# Substitutions in a minibinder against the CRISPR protein Csm2

The starting design is a helical minibinder of 74 residues, modelled with its first and third helices against a helical surface of the CRISPR system Cms protein Csm2 from Chloroflexota. All structures and binding effects described here are model predictions, not experimental findings.

Target sequence: MKMANAQPFDLQQIDRIIREGHPETLVEVSRELGERLARGGLTTHQLRNLYGEIRRIMMEVEQAEAEASGGSSKLSPRVWWRILLLKPRMAYQASRIQRRDNPMLLLKEVLERAIDQIQEDSKRFHRFVDFVEAILAYHRYYQEGRQG

Starting binder sequence: SEEEEEEKEKILRFFQEFLELVKKRFGPESQAVKDVQKALDDFFEAFAKNGPSDEGLDALFDELATILAKAEEQ

Predicted structure:
């Protein structure tokens, strides 16, 4: 019963963000997720490691798009392998957190659903990166916003 | 712990499935499969000796990305 341990947002919200590119849903979900991660004690260091790899993948995607001479939005097999490897990276990082209330599990379930919606499409990967960036921004906001 | 062993088993199963995808993509006798297999073996040997490590995982992913990039160019 994985959904009982980490109550993610409604999965349709994640689909709207990645598949449909709905900007209001992106802001709403990333804000709520960022707050829950901050309150759960997930560190910026853990988010930064994951995000760093996502940034490297994005640079490769943008390079390939510039070379593809238009039209195609299909991610290359090389890039797709790198995106798939984000899943075991998150699983590994979650397994290292020895807490009952593990915020990495919530992040993992949300991002794994988001990855599933990419479907090798570069536009959807761009939306995935936007989503992760928003989560990181709100995570920092809620940690700093308590004036603490 | 039993939870740590369960997560280790999930990670192992994912990488075994990952290896099968590499075999389908490049052929089971390809250099890519040989290189991925070696990288995974080294990772799990280190995992068994030292336990989980961010440095080890990052090294594995970097090596896999290098292997697959090289294989895609051929």

Binder residues Phe18, Leu21, Val22, Arg25 and Leu68 gather around target Trp81. Binder Phe14, Phe15, Phe61 and Leu64 cover the neighboring patch formed by target Leu85 and Pro88, while Ile11, Phe47, Pro52 and Leu57 meet target Tyr92. Binder Asp54 and Asp58 form salt bridges with target Arg96 and Arg89, respectively.

Each mutant is made from, and compared with, the best design so far, called the reference. All substitutions are in the binder.

## Leu57→Phe

The Leu57→Phe mutant is expected to be a stronger binder than the starting design. Both side chains lie against target Tyr92 from the third helix, but an aromatic ring may offer the tyrosine a broader surface. The gain comes even though binder Pro52 loses contact with Tyr92 and binder Phe61 with target Leu85. This mutant becomes the reference.

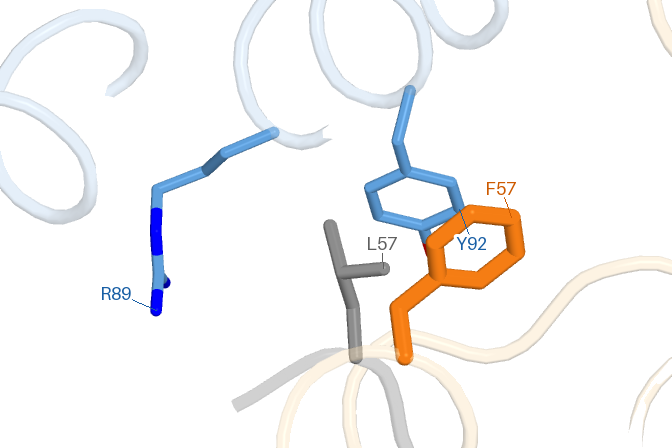
Leu57→Phe near target Arg89 and Tyr92, with the old side chain in gray, the new one in orange and target residues in blue. The close-ups each come from a single predicted structure, whose polar contacts are dashed; the text counts only contacts that most of the models share.

## Leu68→Lys

Leu68→Lys is predicted to destabilize the complex severely. The leucine rests on target Trp81, whereas the lysine mutant cannot be placed on the target with confidence. A long, positive side chain may be hard to accommodate so near target Arg78, although there are no reliable contacts to confirm this. The leucine stays.

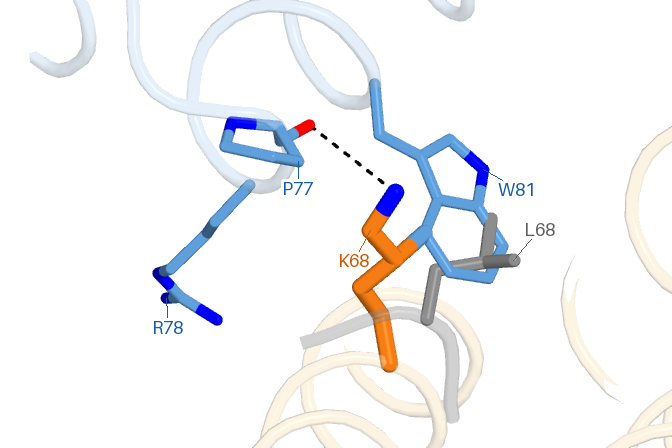
Leu68→Lys with target Pro77, Arg78 and Trp81.

## Phe26→Val

With Phe26→Val, predicted binding is essentially unchanged. In the reference, this first-helix phenylalanine reaches target Trp81; the shorter valine makes no consistent contact, and binder Ile11 regains target Tyr92. The ring appears dispensable, perhaps because other residues still surround Trp81. Without a gain, the substitution is not kept.

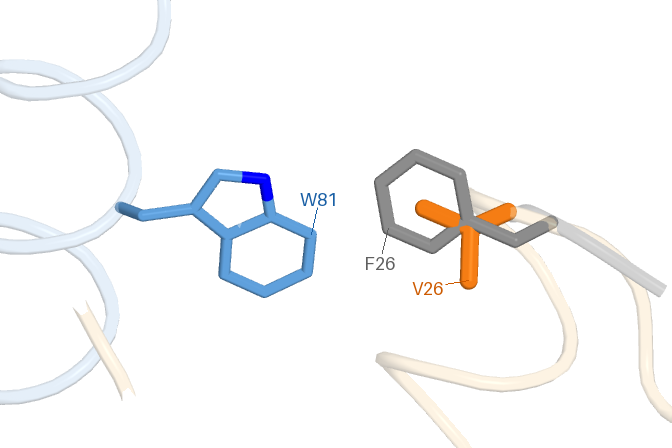
Phe26→Val near target Trp81, with the old binder superimposed on the new pose.

## Ala69→Tyr

The modelled interface deteriorates with Ala69→Tyr. Both residues touch target Arg78 from the third helix. Elsewhere the contacts rearrange: binder Ile11 and Phe61 gain packing, while Leu21 leaves target Trp81 and the Ser53 backbone loses its hydrogen bond to target Tyr92. A large ring may fit poorly where a methyl group already reaches the target, and alanine is retained.

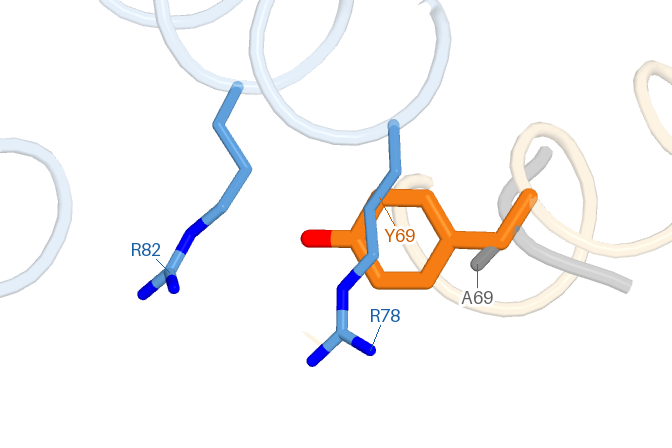
Ala69→Tyr beside target Arg78 and Arg82.

## Phe18→Tyr

Phe18→Tyr is predicted to be harmful. The first-helix ring still contacts target Trp81 and Leu85, although binder Leu21 and Ser53 again lose their contacts. The added hydroxyl finds no hydrogen-bond partner on the target, so a plausible cost is the burial of a polar group in a nonpolar patch. Phe18 remains.

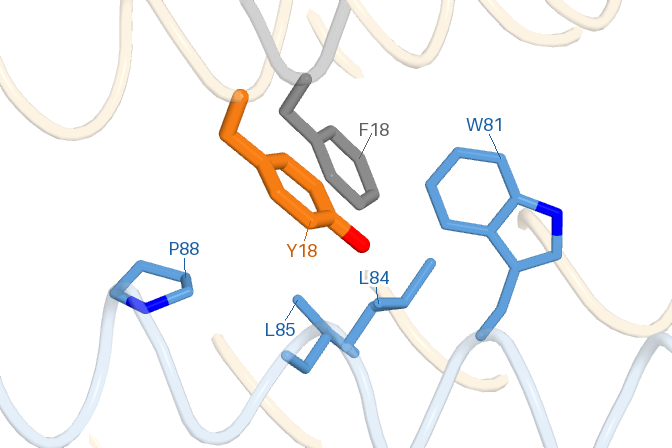
Phe18→Tyr among target Trp81, Leu84, Leu85 and Pro88.

## Leu68→Gln

Predicted binding is reduced by Leu68→Gln, and the mutant is set aside. Glutamine keeps the leucine's contact with target Trp81 and also reaches Pro77 and Arg78. Binder Phe14 and Pro52 gain packing, but Leu21 and Arg25 come away from Trp81, and Ala69 from Arg78. Together with the lysine result, this suggests that long, polar side chains suit the position poorly, even when they touch more of the target.

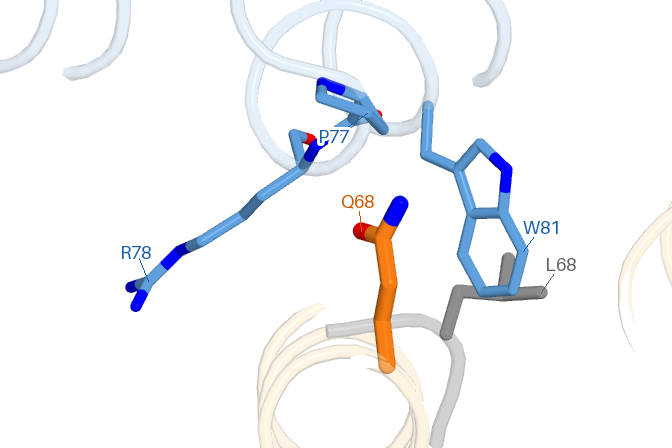
Leu68→Gln with target Pro77, Arg78 and Trp81.

## Glu3→Ile

Glu3→Ile is predicted to be harmless. Near the start of the first helix, either side chain only grazes target Gln98. Exchanging a charge for a hydrophobic group probably matters little this far toward the periphery, and the reference stands.

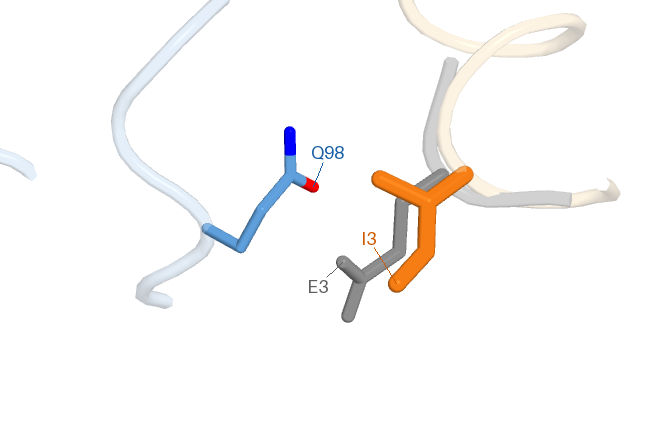
Glu3→Ile near target Gln98, with the old binder overlaid on the new pose.

## Glu72→Leu

The Glu72→Leu mutant is expected to be a weaker binder. Near the end of the third helix, the reference glutamate lies against target Pro77 and Trp81 and forms a hydrogen bond with the tryptophan. Leucine keeps only the Pro77 contact. Packing gained by binder Ile11, Pro52 and Phe61 does not compensate, which suggests that the hydrogen bond is valuable. The glutamate is kept.

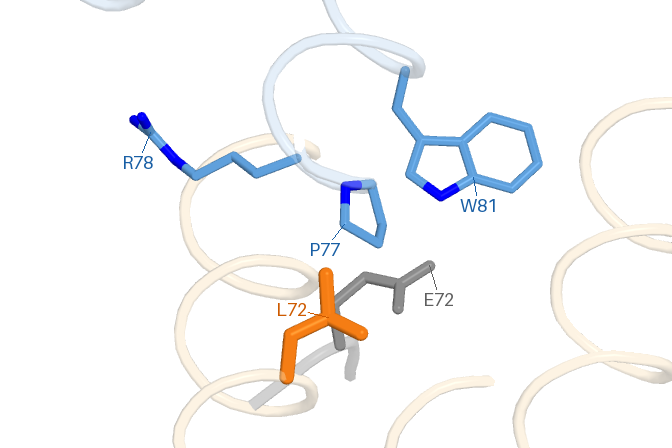
Glu72→Leu beside target Pro77, Arg78 and Trp81.

## Ser53→Leu

Ser53→Leu leaves the modelled interface about as favorable as before. The serine, in the loop preceding the third helix, forms a backbone hydrogen bond with target Tyr92. Leucine merely brushes that residue, while binder Ile11 comes into contact with it. The bond seems to contribute little, and the substitution is not adopted.

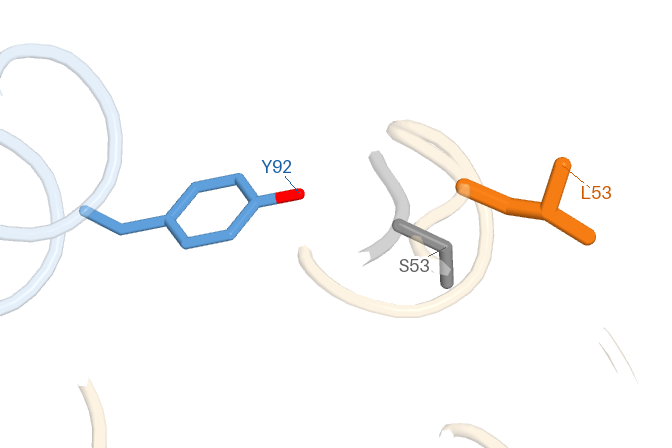
Ser53→Leu next to target Tyr92.

## Asp54→Glu

Predicted binding is about the same after Asp54→Glu. The aspartate, at the start of the third helix, packs and hydrogen-bonds with target Tyr92 and forms a salt bridge with Arg96. The longer glutamate has only marginal contact with these residues and Asn49. The contacts do not explain why so much can be lost at so little cost, though the negative charge is preserved. Asp54 stays.

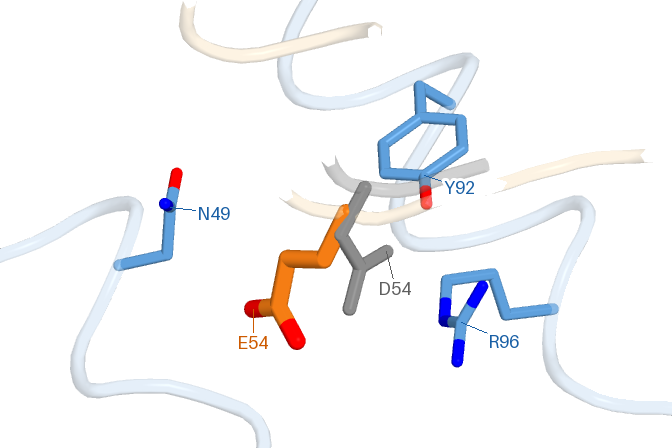
Asp54→Glu with target Asn49, Tyr92 and Arg96.

## Arg25→Tyr

Arg25→Tyr is predicted to destabilize the complex. The first-helix arginine lies against target Trp81; tyrosine does too, and also reaches Pro77. Binder Ile11 and Ala65 gain contacts, but Val22 loses Trp81. The rigid ring may adapt to the tryptophan less well than the flexible arginine, although the contacts give no clear cause. The mutant is discarded.

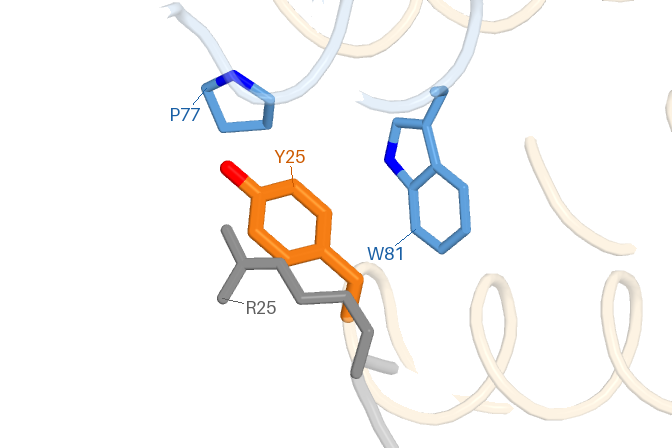
Arg25→Tyr beside target Pro77 and Trp81.

## Leu21→Asp

Leu21→Asp is predicted to be roughly neutral. The leucine touches target Trp81 from the first helix, whereas aspartate has no lasting contact and the binder shifts. Binder Val22 also leaves Trp81, Ser53 and Asp54 lose hydrogen bonds to target Tyr92, and Phe61 regains target Leu85. This tolerance suggests that losing the Leu21 contact does not alone explain the earlier declines. The reference is unchanged.

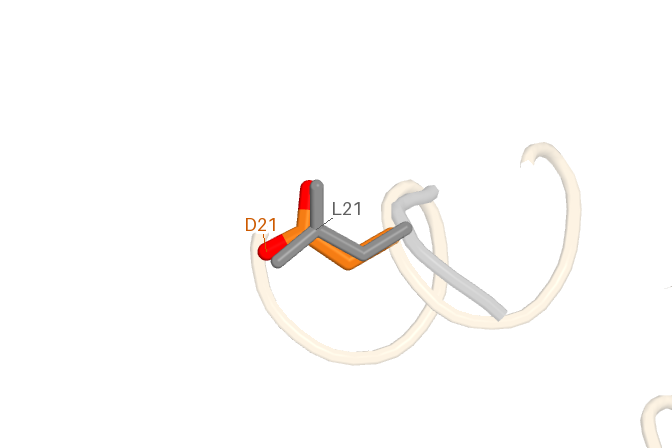
Leu21→Asp, with the old binder superimposed on the new pose and no target residue close enough to be drawn.

## Ser53→Glu

The Ser53→Glu mutant is expected to bind about as well as the reference. Like leucine, glutamate gives up the backbone hydrogen bond and only skims target Tyr92. Since hydrophobic and charged replacements are both tolerated, this loop position appears permissive. Serine is retained.

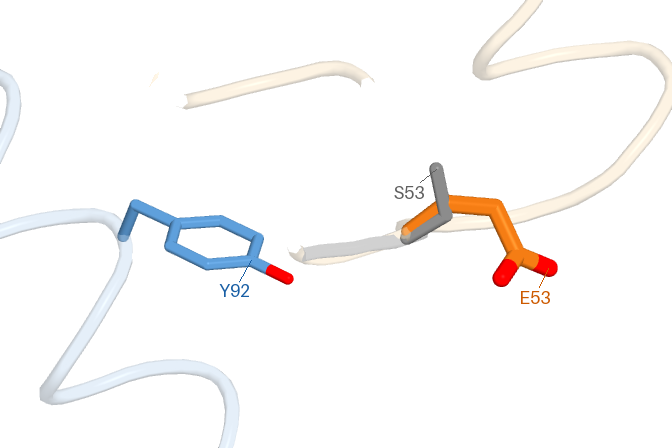
Ser53→Glu next to target Tyr92.

## Asp58→Asn

Asp58→Asn is predicted to be harmless but is not carried forward. The third-helix aspartate forms a hydrogen bond with target Asn49 and a salt bridge with Arg89. Asparagine keeps only a hydrogen bond to Arg89, and binder Ser53 loses its backbone bond. A neutral polar partner thus seems sufficient for this arginine.

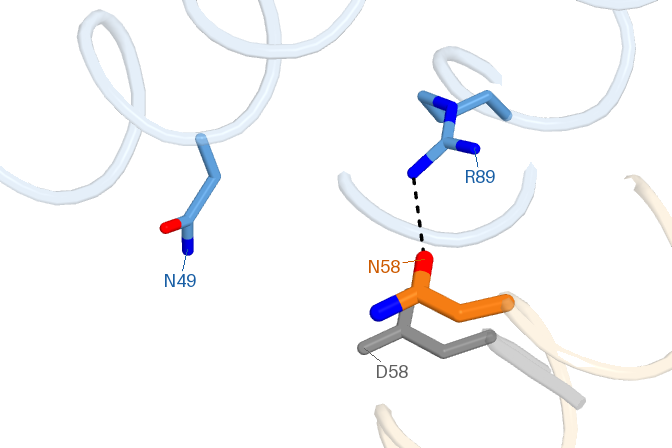
Asp58→Asn with target Asn49 and Arg89.

## Phe18→Trp

Phe18→Trp leaves predicted binding essentially unchanged. Phenylalanine spans target Trp81 and Leu85, while tryptophan contacts only Leu85 in a shifted pose. Binder Leu21, Val22 and Ser53 lose contacts as Ile11, Phe61 and Ala65 gain them. Because a larger ring is tolerated, the tyrosine penalty more likely reflects its hydroxyl than its size. The reference keeps Phe18.

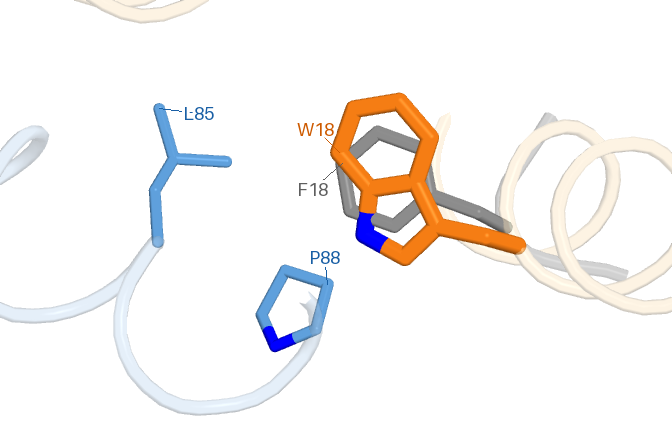
Phe18→Trp near target Leu85 and Pro88, with the old binder overlaid on the new pose.

## Leu68→Ala

The modelled interface improves greatly with Leu68→Ala. Alanine still touches target Trp81, but the binder settles into a different pose. Binder Phe14 now reaches target Tyr92 and Ser95, and Glu17 forms a salt bridge with target Lys87, while the Ser53 backbone bond is lost.

A small, nonpolar side chain probably leaves room around Trp81 for the first helix to seat more favorably. This would also account for the results with lysine and glutamine, which are both long and polar. The mutant, which also carries Phe57, becomes the reference.

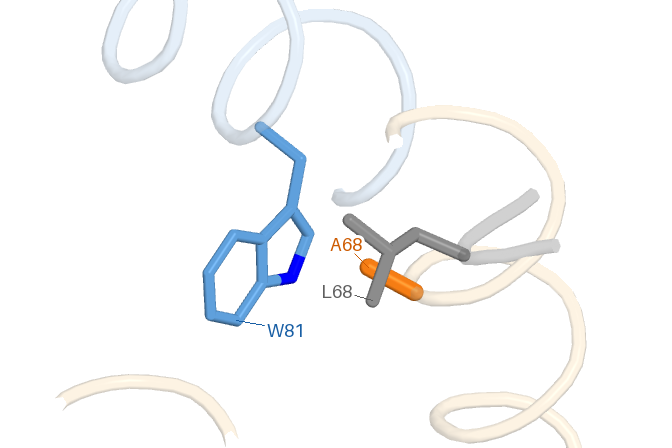
Leu68→Ala against target Trp81.

## Phe61→Leu

Phe61→Leu is predicted to be harmful. In the new reference, this third-helix ring spans target Leu85, Pro88 and Arg89, whereas leucine reaches only Arg89. Binder Phe57 picks up Pro88 and Arg89 but does not make up the loss. The smaller side chain probably leaves the central nonpolar patch underfilled, and Phe61 is kept.

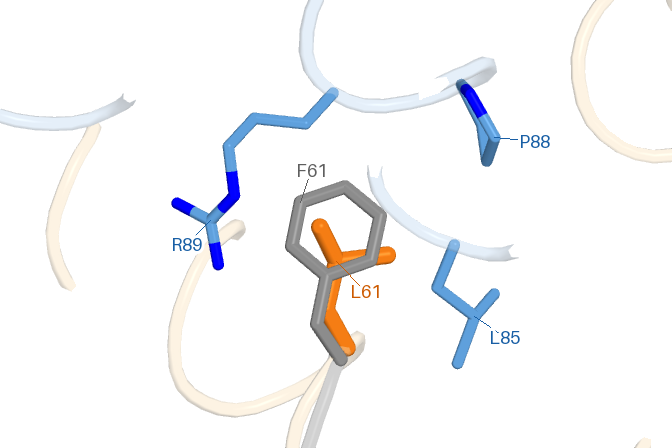
Phe61→Leu with target Leu85, Pro88 and Arg89.

## Ile11→Met

Predicted binding is sharply reduced by Ile11→Met. The first-helix isoleucine has no consistent target contact in the current reference, while methionine reaches target Tyr92. At the same time, binder Phe14 loses target Ser95 and the salt bridge from Glu17 to target Lys87 disappears. Both contacts arrived with Ala68, so methionine may disturb the seating that this substitution allows. The mutant is not kept.

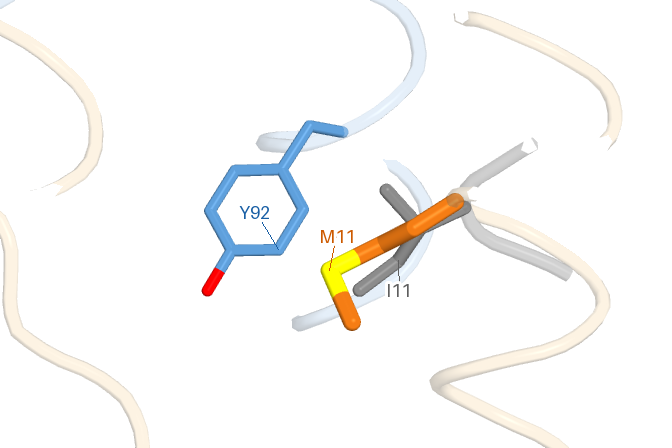
Ile11→Met near target Tyr92.

## The final design

The best design combines Leu57→Phe and Leu68→Ala. It has a confidently modelled interface and is expected to be a much stronger binder than the starting design.

Final binder sequence: SEEEEEEKEKILRFFQEFLELVKKRFGPESQAVKDVQKALDDFFEAFAKNGPSDEGFDALFDELATIAAKAEEQ

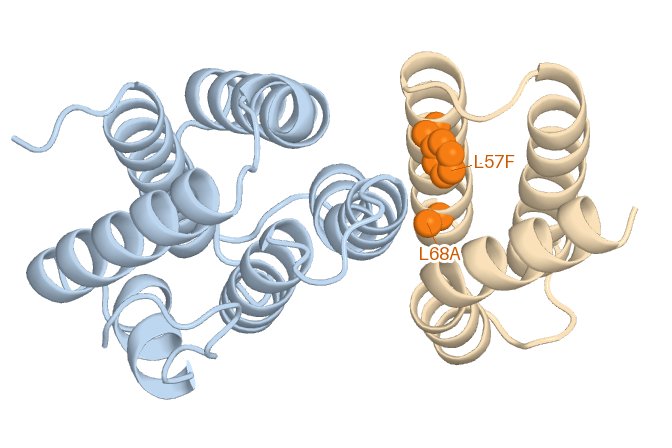
The whole final complex, with the target in pale blue, the binder in pale orange and the substituted side chains as orange spheres.

## What the target asks of a binder

The predictions favor aromatic coverage of the target surface running from Trp81 through Leu85 and Pro88 to Tyr92. Binder positions 57 and 61 both do better with phenylalanine than with leucine, and position 18 accepts phenylalanine or tryptophan. Binder Phe14, Phe15 and Leu64 complete this surface in the model, although they are not tested by substitution.

Around target Trp81 and Arg78, the predictions favor small side chains on the third helix, with alanine at binder positions 68 and 69. They also favor Glu72, which hydrogen-bonds to Trp81, and Arg25 alongside the same ring. At the edges, binder Glu17, Asp54 and Asp58 pair with target Lys87, Arg96 and Arg89, although Asp54→Glu and Asp58→Asn cost little. Binder positions 3, 21, 26 and 53 tolerate the replacements tried.

The models argue against long, polar residues at binder position 68, tyrosine at 18, 25 or 69, leucine at 72 and, in the final pose, methionine at 11. A side chain that touches more of the target can still lower predicted binding, so each position is best judged by how the whole binder sits.